Interviewer: The target is a DUF4176 domain-containing protein from Eubacteriales: MEKVEFLPLGSIVVINGGVKKYMIIARGLNVNLGNKQVFFDYGACRYPEGMEGDQVMYFQHEDIAKIIFNGFNDEDNEMMIKNINNQLSVTKLERANVKELKAEMEVSNG

The starting binder is a nanobody: DVQLVESGGGLVQPGGSLRLSCAASGFTFDNYDMGWFRQAPGKEREFIGAIDDDTDTTYYADSEQGRFTISRDNSKNTLYLQMNSLRPEDTAVYYCAKARYLIGGVFYPENLGYWGQGTLVTVSS

Here is the predicted structure of the unmutated complex.
């Protein structure tokens, strides 16, 4: 049973391999990927643009390359993180993981 | 409405090269991962590769690594597939695909959910 060390809402991060900034606006999300429903640790919008329509970027804690800013942390945040982690341990939710592609990942400096 | 129109298919000799294009409309092109699939007669759809909108990272199926190159031109809303060293086994209908959601980190092929009508590539002597 692994806990996720969730960042506070309002945290600003960069995802592995990218340079764009994202602000965390949601945590503990179920997303329908066609033939299955999978769990993501975070939903985020572009920083500083904010929400552009309904566009949300989904990712896992391990996808974070850099934390630019830690959001506000108080007792309510701590309780919410505890609740999310309790749900993960009880429901056996499938976290969205990389399905092993037959392709090798290549970084393009295009 | 999302529209993806593939072109550039045709007959090519083994060892030859071909560049496929995918004209996209109905969405903000540079916000979404894009990719290519193919389907040979009597076979299941096969993932070829994808390009991430943020990182410029490309992902390729093991069988296609090194021969195919995915690129995009955001000013023309166009995705490309450059195919080199073509073999008869590459004969298929090639499809452009668009991601359903913005997903960070490594690529999820299940997220490619909007397809074009395809362009036929035939590799034959």
């Amino acid at each position: 049973m692994e806990k996720v060390e969730f960042l506070p809402l309002g945290s600003i991060v960069v995802i592995n391999g990218g340079v764009k900034k994202y602000m965390i606006i949601a945590r503990g999300l179920n997303v329908n990927l066609g033939n299955k429903q999978v769990f993501f640790d975070y939903g985020a919008c572009r920083y500083p643009e904010g929400m552009e329509g309904d566009q949300v970027m989904y990712f896992q804690h391990e996808d974070i390359a850099k934390i630019i800013f830690n959001g506000f942390n108080d007792e309510d945040n701590e309780m919410m993180i505890k609740n999310i982690n309790n749900q993960l341990s009880v429901t056996k939710l499938e976290r969205a993981n990389v399905k092993e592609l037959k392709a090798e990942m290549e970084v393009s400096n295009g | 409405d999302v529209q993806l129109v593939e072109s550039g298919g045709g007959l090519v000799q083994p060892g030859g090269s071909l560049r496929l294009s995918c004209a996209a409309s109905g969405f903000t092109f540079d916000n979404y991962d894009m990719g290519w699939f193919r389907q040979a007669p009597g076979k299941e759809r096969e993932f070829i590769g994808a390009i991430d909108d943020d990182t410029d990272t490309t992902y390729y199926a093991d069988s296609e690594q090194g021969r195919f190159t995915i690129s995009r031109d955001n000013s023309k809303n166009t995705l490309y597939l450059q195919m080199n060293s073509l073999r008869p086994e590459d004969t298929a209908v090639y499809y452009c695909a668009k991601a359903r959601y913005l997903i960070g980190g490594v690529f999820y092929p299940e997220n490619l959910g909007y397809w074009g009508q395809g362009t036929l590539v035939t590799v034959s002597s």

Where do they meet?

Designer: The binder's CDR3 loop pairs with the target strand at Tyr58 and covers target Val31, Leu33 and Phe40, beside a helix bearing Leu101 and Met105. CDR2 meets the target loop around Lys20, and CDR1 reaches target Arg46 and Gln55. Numbering is sequential along each chain, not an antibody scheme. All structures and binding outcomes here are computed predictions, not measurements.

Interviewer: Would p.Asp54Tyr/p.Val106Phe/p.Phe107Gly in the binder make the complex more or less stable?

Designer: Less stable, by prediction. Binder Asp54 rests against target Lys20, while binder Val106 and Phe107 meet target Val98 and Leu101, respectively. The variant cannot be placed reliably, and no single replacement can be blamed. The starting design remains the parent, meaning the best so far, on which the next is built.

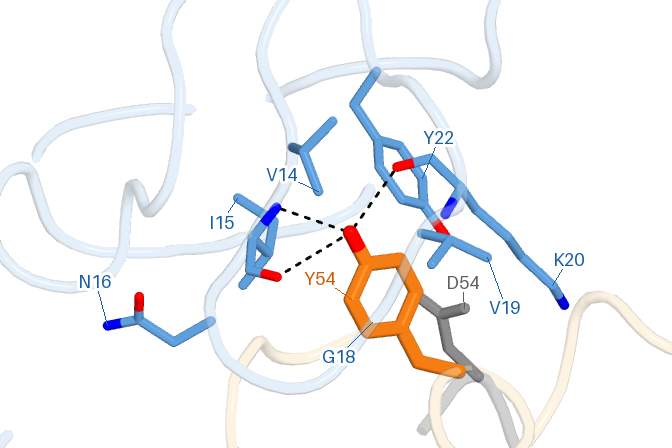
Binder p.Asp54Tyr near target Val19, Lys20 and Tyr22, with the old side chain gray, the new one orange and target residues blue. In every panel, a dashed line is a polar contact in that particular model; the text goes by what most predictions agree on, which may be fewer bonds.

Interviewer: Describe the binding consequence of p.Phe107Val.

Designer: Improvement, as modelled. The CDR3 phenylalanine leans on target Leu101, whereas the smaller valine finds no lasting partner. Losing a contact doesn't explain a gain, though less bulk may let the loop settle better. This becomes the parent.

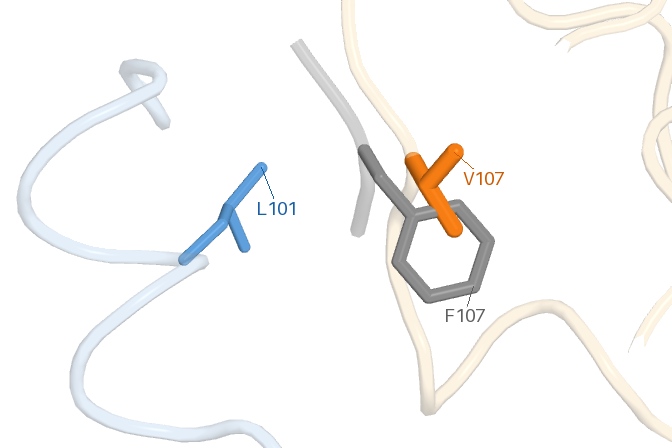
Binder p.Phe107Val beside target Leu101.

Interviewer: Can I order p.Tyr101Met without worrying about losing binding?

Designer: No, predicted binding drops sharply. In CDR3, Tyr101 lies against target Val31, Leu33 and Tyr58 and hydrogen-bonds to the backbone of target Asn32. Methionine yields no dependable pose, perhaps because a flexible chain covers that patch poorly compared with a ring.

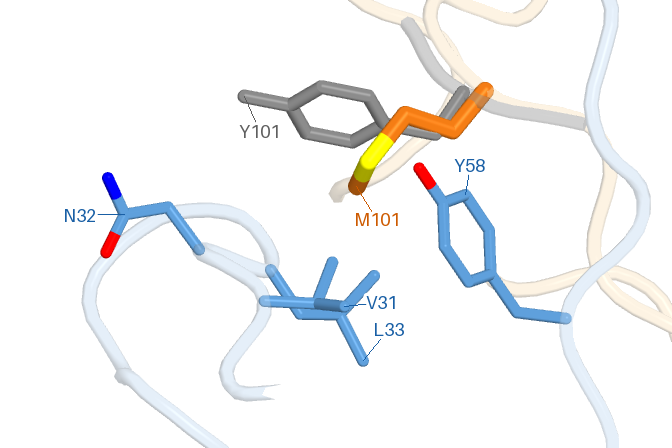
Binder p.Tyr101Met among target Val31, Asn32, Leu33 and Tyr58.

Interviewer: True or false: p.Glu110Phe strengthens binding.

Designer: False; computed binding gets much weaker. Glu110 in CDR3 only grazes target Leu33, Asn35 and Leu101, and the variant's placement is uncertain. Such light contacts don't explain the loss, but a charged group may suit this edge better than an oily ring.

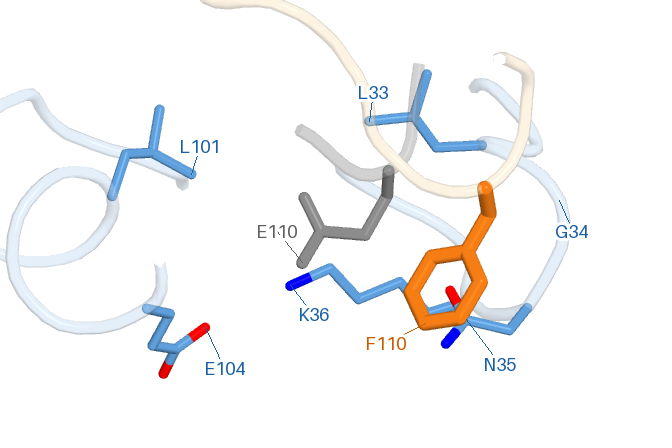
Binder p.Glu110Phe laid onto the parent's pose, near target Leu33, Asn35 and Leu101.

Interviewer: With p.Leu102Gly/p.Ile103Leu/p.Pro109Tyr, is the complex more or less stable?

Designer: Far less stable in the prediction. Binder Leu102 sits against target Val56 and Met57 and pairs backbones with target Tyr58. Binder Ile103 covers target Leu33, Phe40 and Tyr58, and binder Pro109 meets target Met105. No convincing arrangement emerges afterward. Glycine could loosen the paired stretch of CDR3, but its effect isn't isolated.

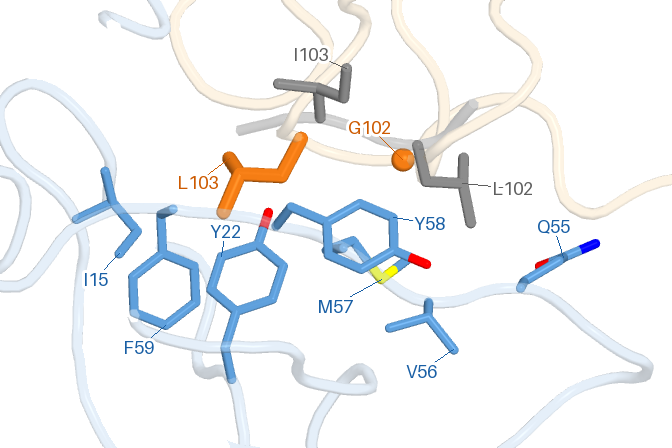
Binder p.Leu102Gly/p.Ile103Leu beside target Val56, Met57 and Tyr58.

Interviewer: A verdict on the effect of p.Tyr108Arg?

Designer: Decline, by prediction. This CDR3 tyrosine nestles against target Leu33, Phe40 and Leu101. Arginine leaves the pose unresolved, plausibly because those nonpolar side chains offer nothing to compensate its charge.

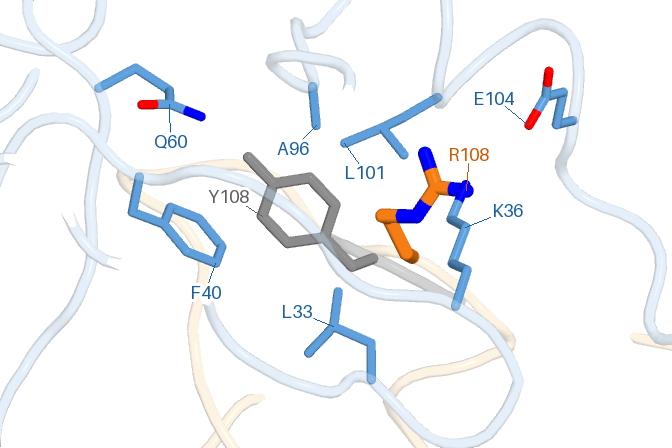
Binder p.Tyr108Arg overlaid on the parent's pose, near target Leu33, Phe40 and Leu101.

Interviewer: Can I order p.Glu110Leu and expect to keep binding?

Designer: No, expect a large drop. The glutamate's faint contact with target Leu33, Asn35 and Leu101 gives way to an uncertain pose. Both hydrophobic replacements fare badly here, suggesting that polarity or charge matters to the loop.

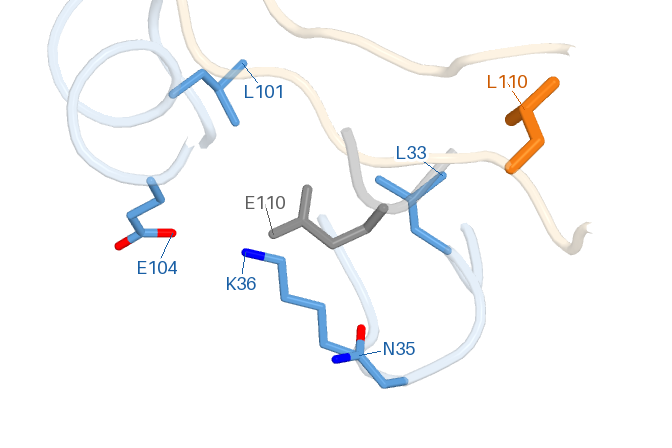
Binder p.Glu110Leu laid onto the parent's pose, near target Leu33, Asn35 and Lys36.

Interviewer: True or false: p.Asp54Val tightens binding.

Designer: False; modelled binding is far weaker. In the parent, this CDR2 aspartate touches target Gly18 and Lys20 and hydrogen-bonds to the backbone of target Val19. Valine's side chain cannot make that bond, which may be why no reliable complex appears.

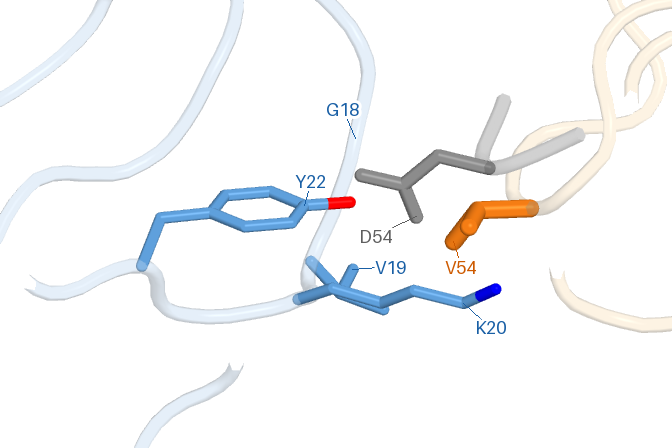
Binder p.Asp54Val overlaid on the parent's pose, beside target Gly18, Val19 and Lys20.

Interviewer: Would p.Asn111Leu raise or lower the complex's stability?

Designer: Lower it greatly, as computed. Asn111 in CDR3 rests on target Leu33, so leucine might seem a natural partner, yet the variant has no trustworthy placement. That contact doesn't explain the result; asparagine may help shape the loop.

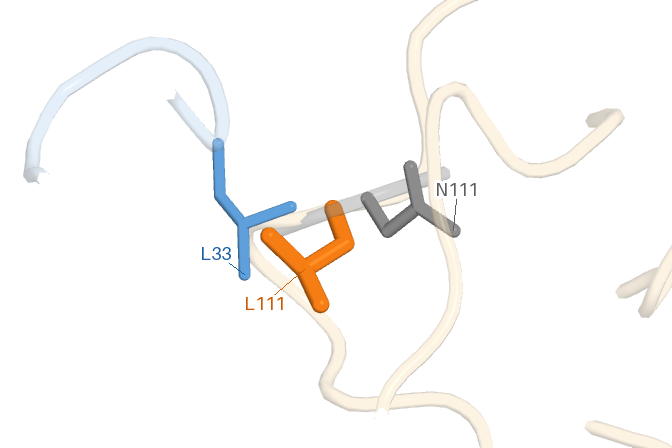
Binder p.Asn111Leu laid onto the parent's pose, beside target Leu33.

Interviewer: Sum up p.Asp54Tyr/p.Thr55Leu/p.Tyr108Glu.

Designer: Decline, and a steep predicted one. Binder Asp54 and Thr55 hold the target loop from Gly17 to Lys20, while binder Tyr108 covers target Leu33, Phe40 and Leu101. The new contacts cannot be assigned. Losing the aspartate's hydrogen bond and bringing charge to a nonpolar patch could both contribute.

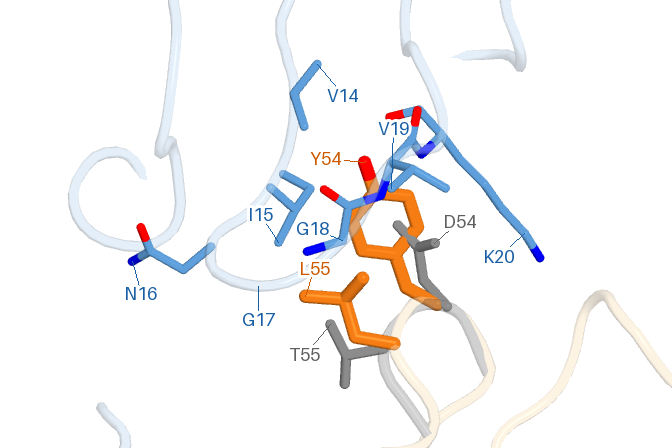
Binder p.Asp54Tyr/p.Thr55Leu overlaid on the parent's pose, near target Gly17, Val19 and Lys20.

Interviewer: Can I order p.Asp53Trp/p.Ile103Leu/p.Gly105Lys without risking binding?

Designer: No, binding is expected to fall a long way. Binder Asp53 has a backbone hydrogen bond with target Lys20, binder Ile103 meets target Leu33, Phe40 and Tyr58, and binder Gly105 skims target Ile15 and Asp63. The variant finds no clear pose. Added bulk or altered branching might disturb the fit, but the effects are entangled.

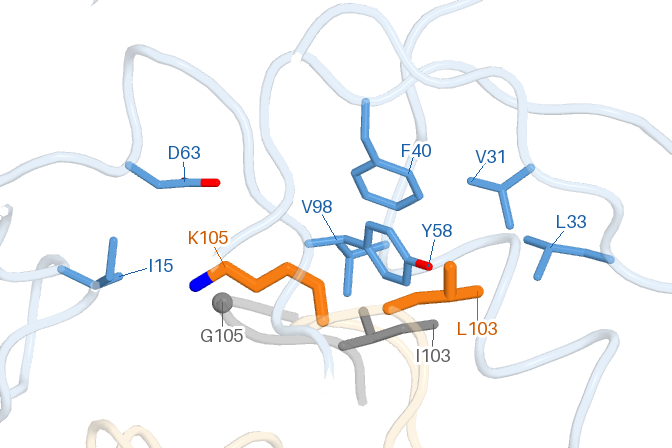
Binder p.Ile103Leu/p.Gly105Lys among target Ile15, Phe40, Tyr58 and Asp63.

Interviewer: True or false: p.Tyr32Ser strengthens binding.

Designer: True, predicted binding improves. Either residue at this CDR1 position only brushes target Gln55, but the pose shifts. Binder Thr28 now meets target Glu52, and binder Asp30 gains a salt bridge with target Lys20 and a backbone hydrogen bond with target Arg46. Binder Asn31 loses its bond to that arginine. Removing the ring may let its neighbors seat better. This is the new parent.

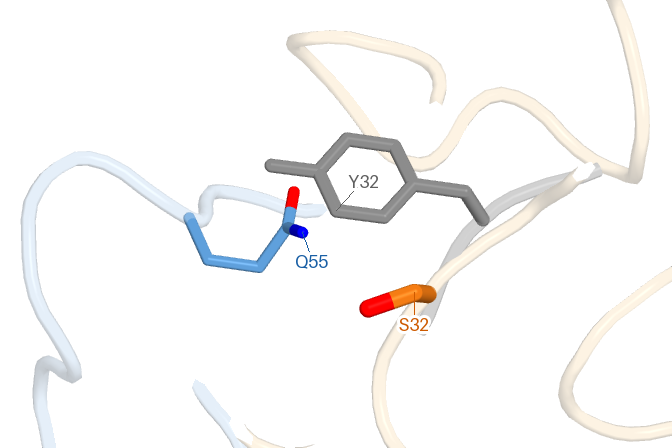
Binder p.Tyr32Ser beside target Gln55.

Interviewer: Is the complex more or less stable with p.Asp30Glu/p.Asp52Asn/p.Tyr101Ile?

Designer: Less stable, as modelled. Binder Glu30 keeps the backbone bond with target Lys20, but loses the salt bridge and the bond with target Arg46. Binder Asn52 gives up a faint touch on target Lys102, and binder Ile101 retains target Tyr58 but not Val31. New links elsewhere, including a salt bridge from binder Asp53 to target Arg46, apparently don't compensate. The cost can't be pinned on one replacement.

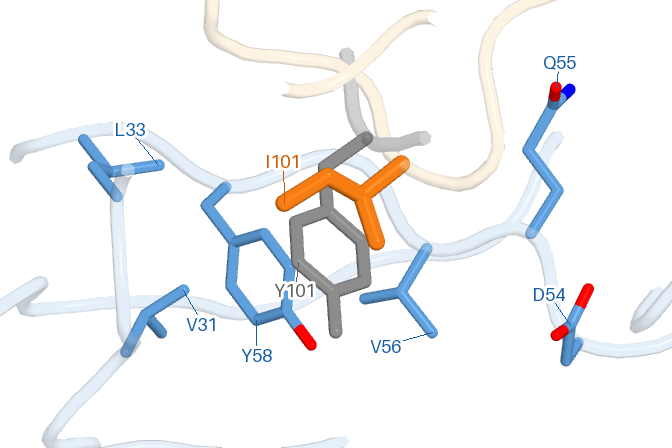
Binder p.Tyr101Ile near target Val31, Leu33 and Tyr58.

Interviewer: Your a verdict on p.Tyr101Phe/p.Pro109Lys/p.Leu112Phe?

Designer: Improvement, predicted to be large. In CDR3, Phe101 keeps target Val31 and Tyr58 and adds Leu33, while binder Lys109 keeps target Met105 and adds Ser108. Binder position 112 has no persistent contact either way. CDR2 gains a hydrogen bond to target Tyr22 and packing against Val19, although salt bridges to target Lys20 disappear. A ring without a hydroxyl may suit the nonpolar patch, but the credit belongs to the set, which is carried forward.

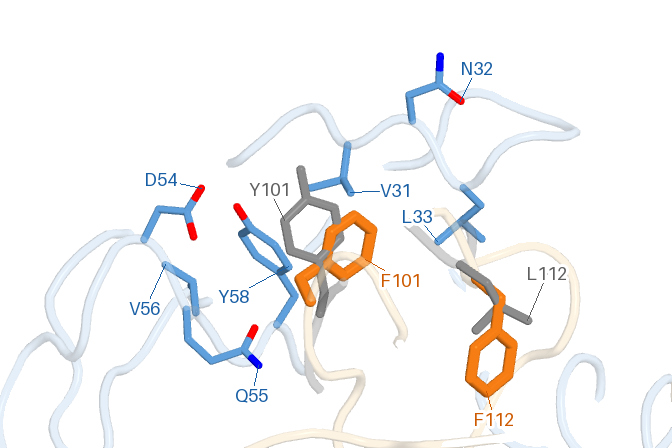
Binder p.Tyr101Phe/p.Leu112Phe with target Val31, Leu33 and Tyr58.

Interviewer: Can I order p.Arg100Tyr and count on keeping binding?

Designer: No, computed binding falls steeply. Arg100 in CDR3 hydrogen-bonds to the target backbone at Asn32 and Leu33, whereas tyrosine merely grazes target Gln55. Arginine's long, hydrogen-donating side chain suits backbone carbonyls, and a new bond from binder Lys98 to target Gln55 seems no substitute.

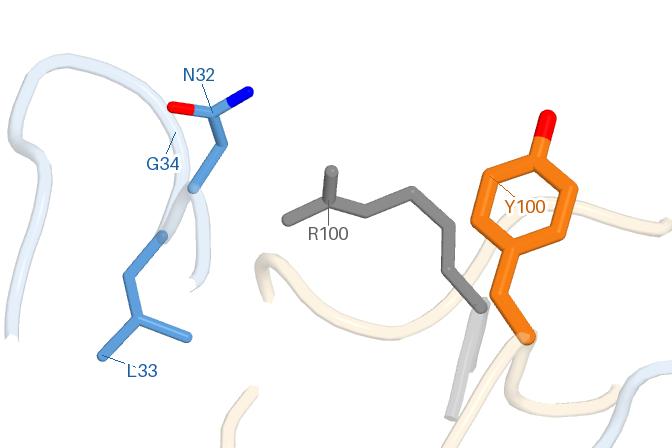
Binder p.Arg100Tyr near target Asn32, Leu33 and Gly34.

Interviewer: True or false: p.Arg100His improves binding.

Designer: False; it is predicted to be much weaker. Histidine bonds to the target's own Asp54 instead of the target backbone at Asn32 and Leu33. As with tyrosine, binder Asp30 also loses its bond with target Arg46, so arginine may anchor the wider pose.

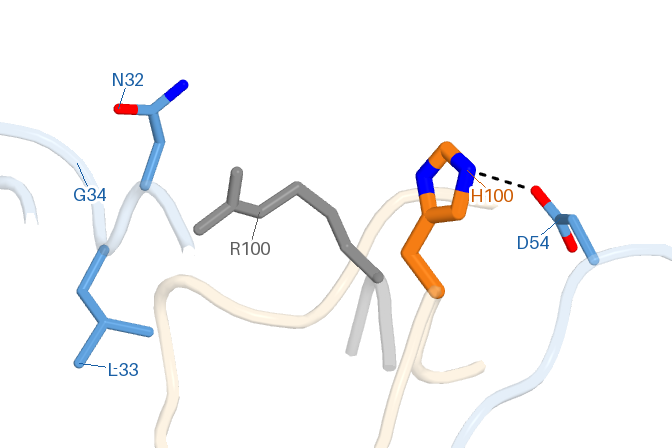
Binder p.Arg100His with target Asn32, Leu33 and Asp54.

Interviewer: Would p.Ile103Val leave the complex more or less stable?

Designer: Less stable, by prediction. Valine still meets target Phe40, but binder Arg100 loses its bond to target Leu33, binder Leu102 its contact with target Gln55, and binder Tyr108 its bond to target Glu104. Although binder Thr28 gains a bond to target Glu52, the shorter side chain may seat CDR3 less well.

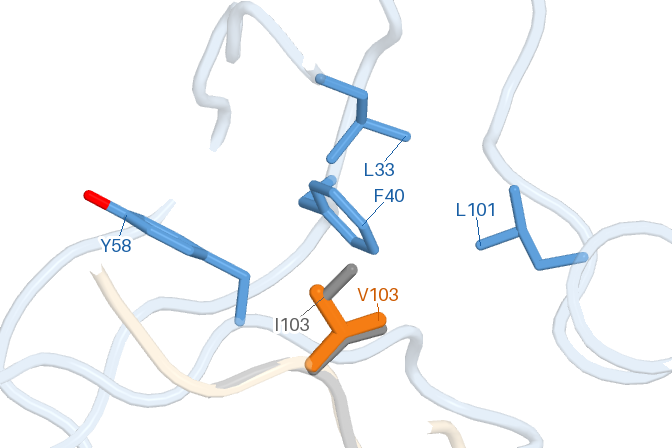
Binder p.Ile103Val among target Leu33, Phe40, Tyr58 and Leu101.

Interviewer: Which design comes out best overall?

Designer: The one carrying p.Tyr32Ser/p.Tyr101Phe/p.Phe107Val/p.Pro109Lys/p.Leu112Phe, with a confidently modelled interface and far better predicted binding than the start: DVQLVESGGGLVQPGGSLRLSCAASGFTFDNSDMGWFRQAPGKEREFIGAIDDDTDTTYYADSEQGRFTISRDNSKNTLYLQMNSLRPEDTAVYYCAKARFLIGGVVYKENFGYWGQGTLVTVSS

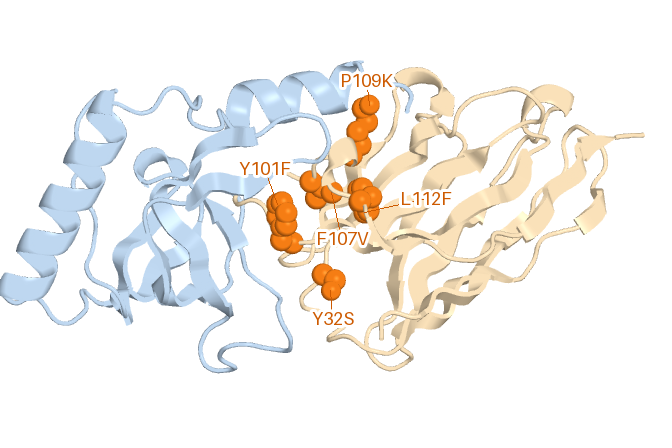
The whole final complex, target pale blue and binder pale orange, with side chains that differ from the start as orange spheres.

Interviewer: What does this target want from a binder?

Designer: The predictions favor a hydrophobic CDR3 center with polar anchors around it. Binder Leu102 and Gly104 pair with the backbone of target Tyr58. An aromatic ring at binder 101 covers target Val31, Leu33 and Tyr58, isoleucine at binder 103 meets target Phe40, and binder Val106, Tyr108 and Lys109 line the target helix. Binder Arg100 and Asp54 hydrogen-bond to target loop backbones, and smaller side chains, serine and valine, are preferred at binder 32 and 107.

In the binder, the predictions disfavor replacing Arg100, removing the ring at 101, shortening Ile103, putting charge at 108, or placing hydrophobic side chains at 54, 110 or 111.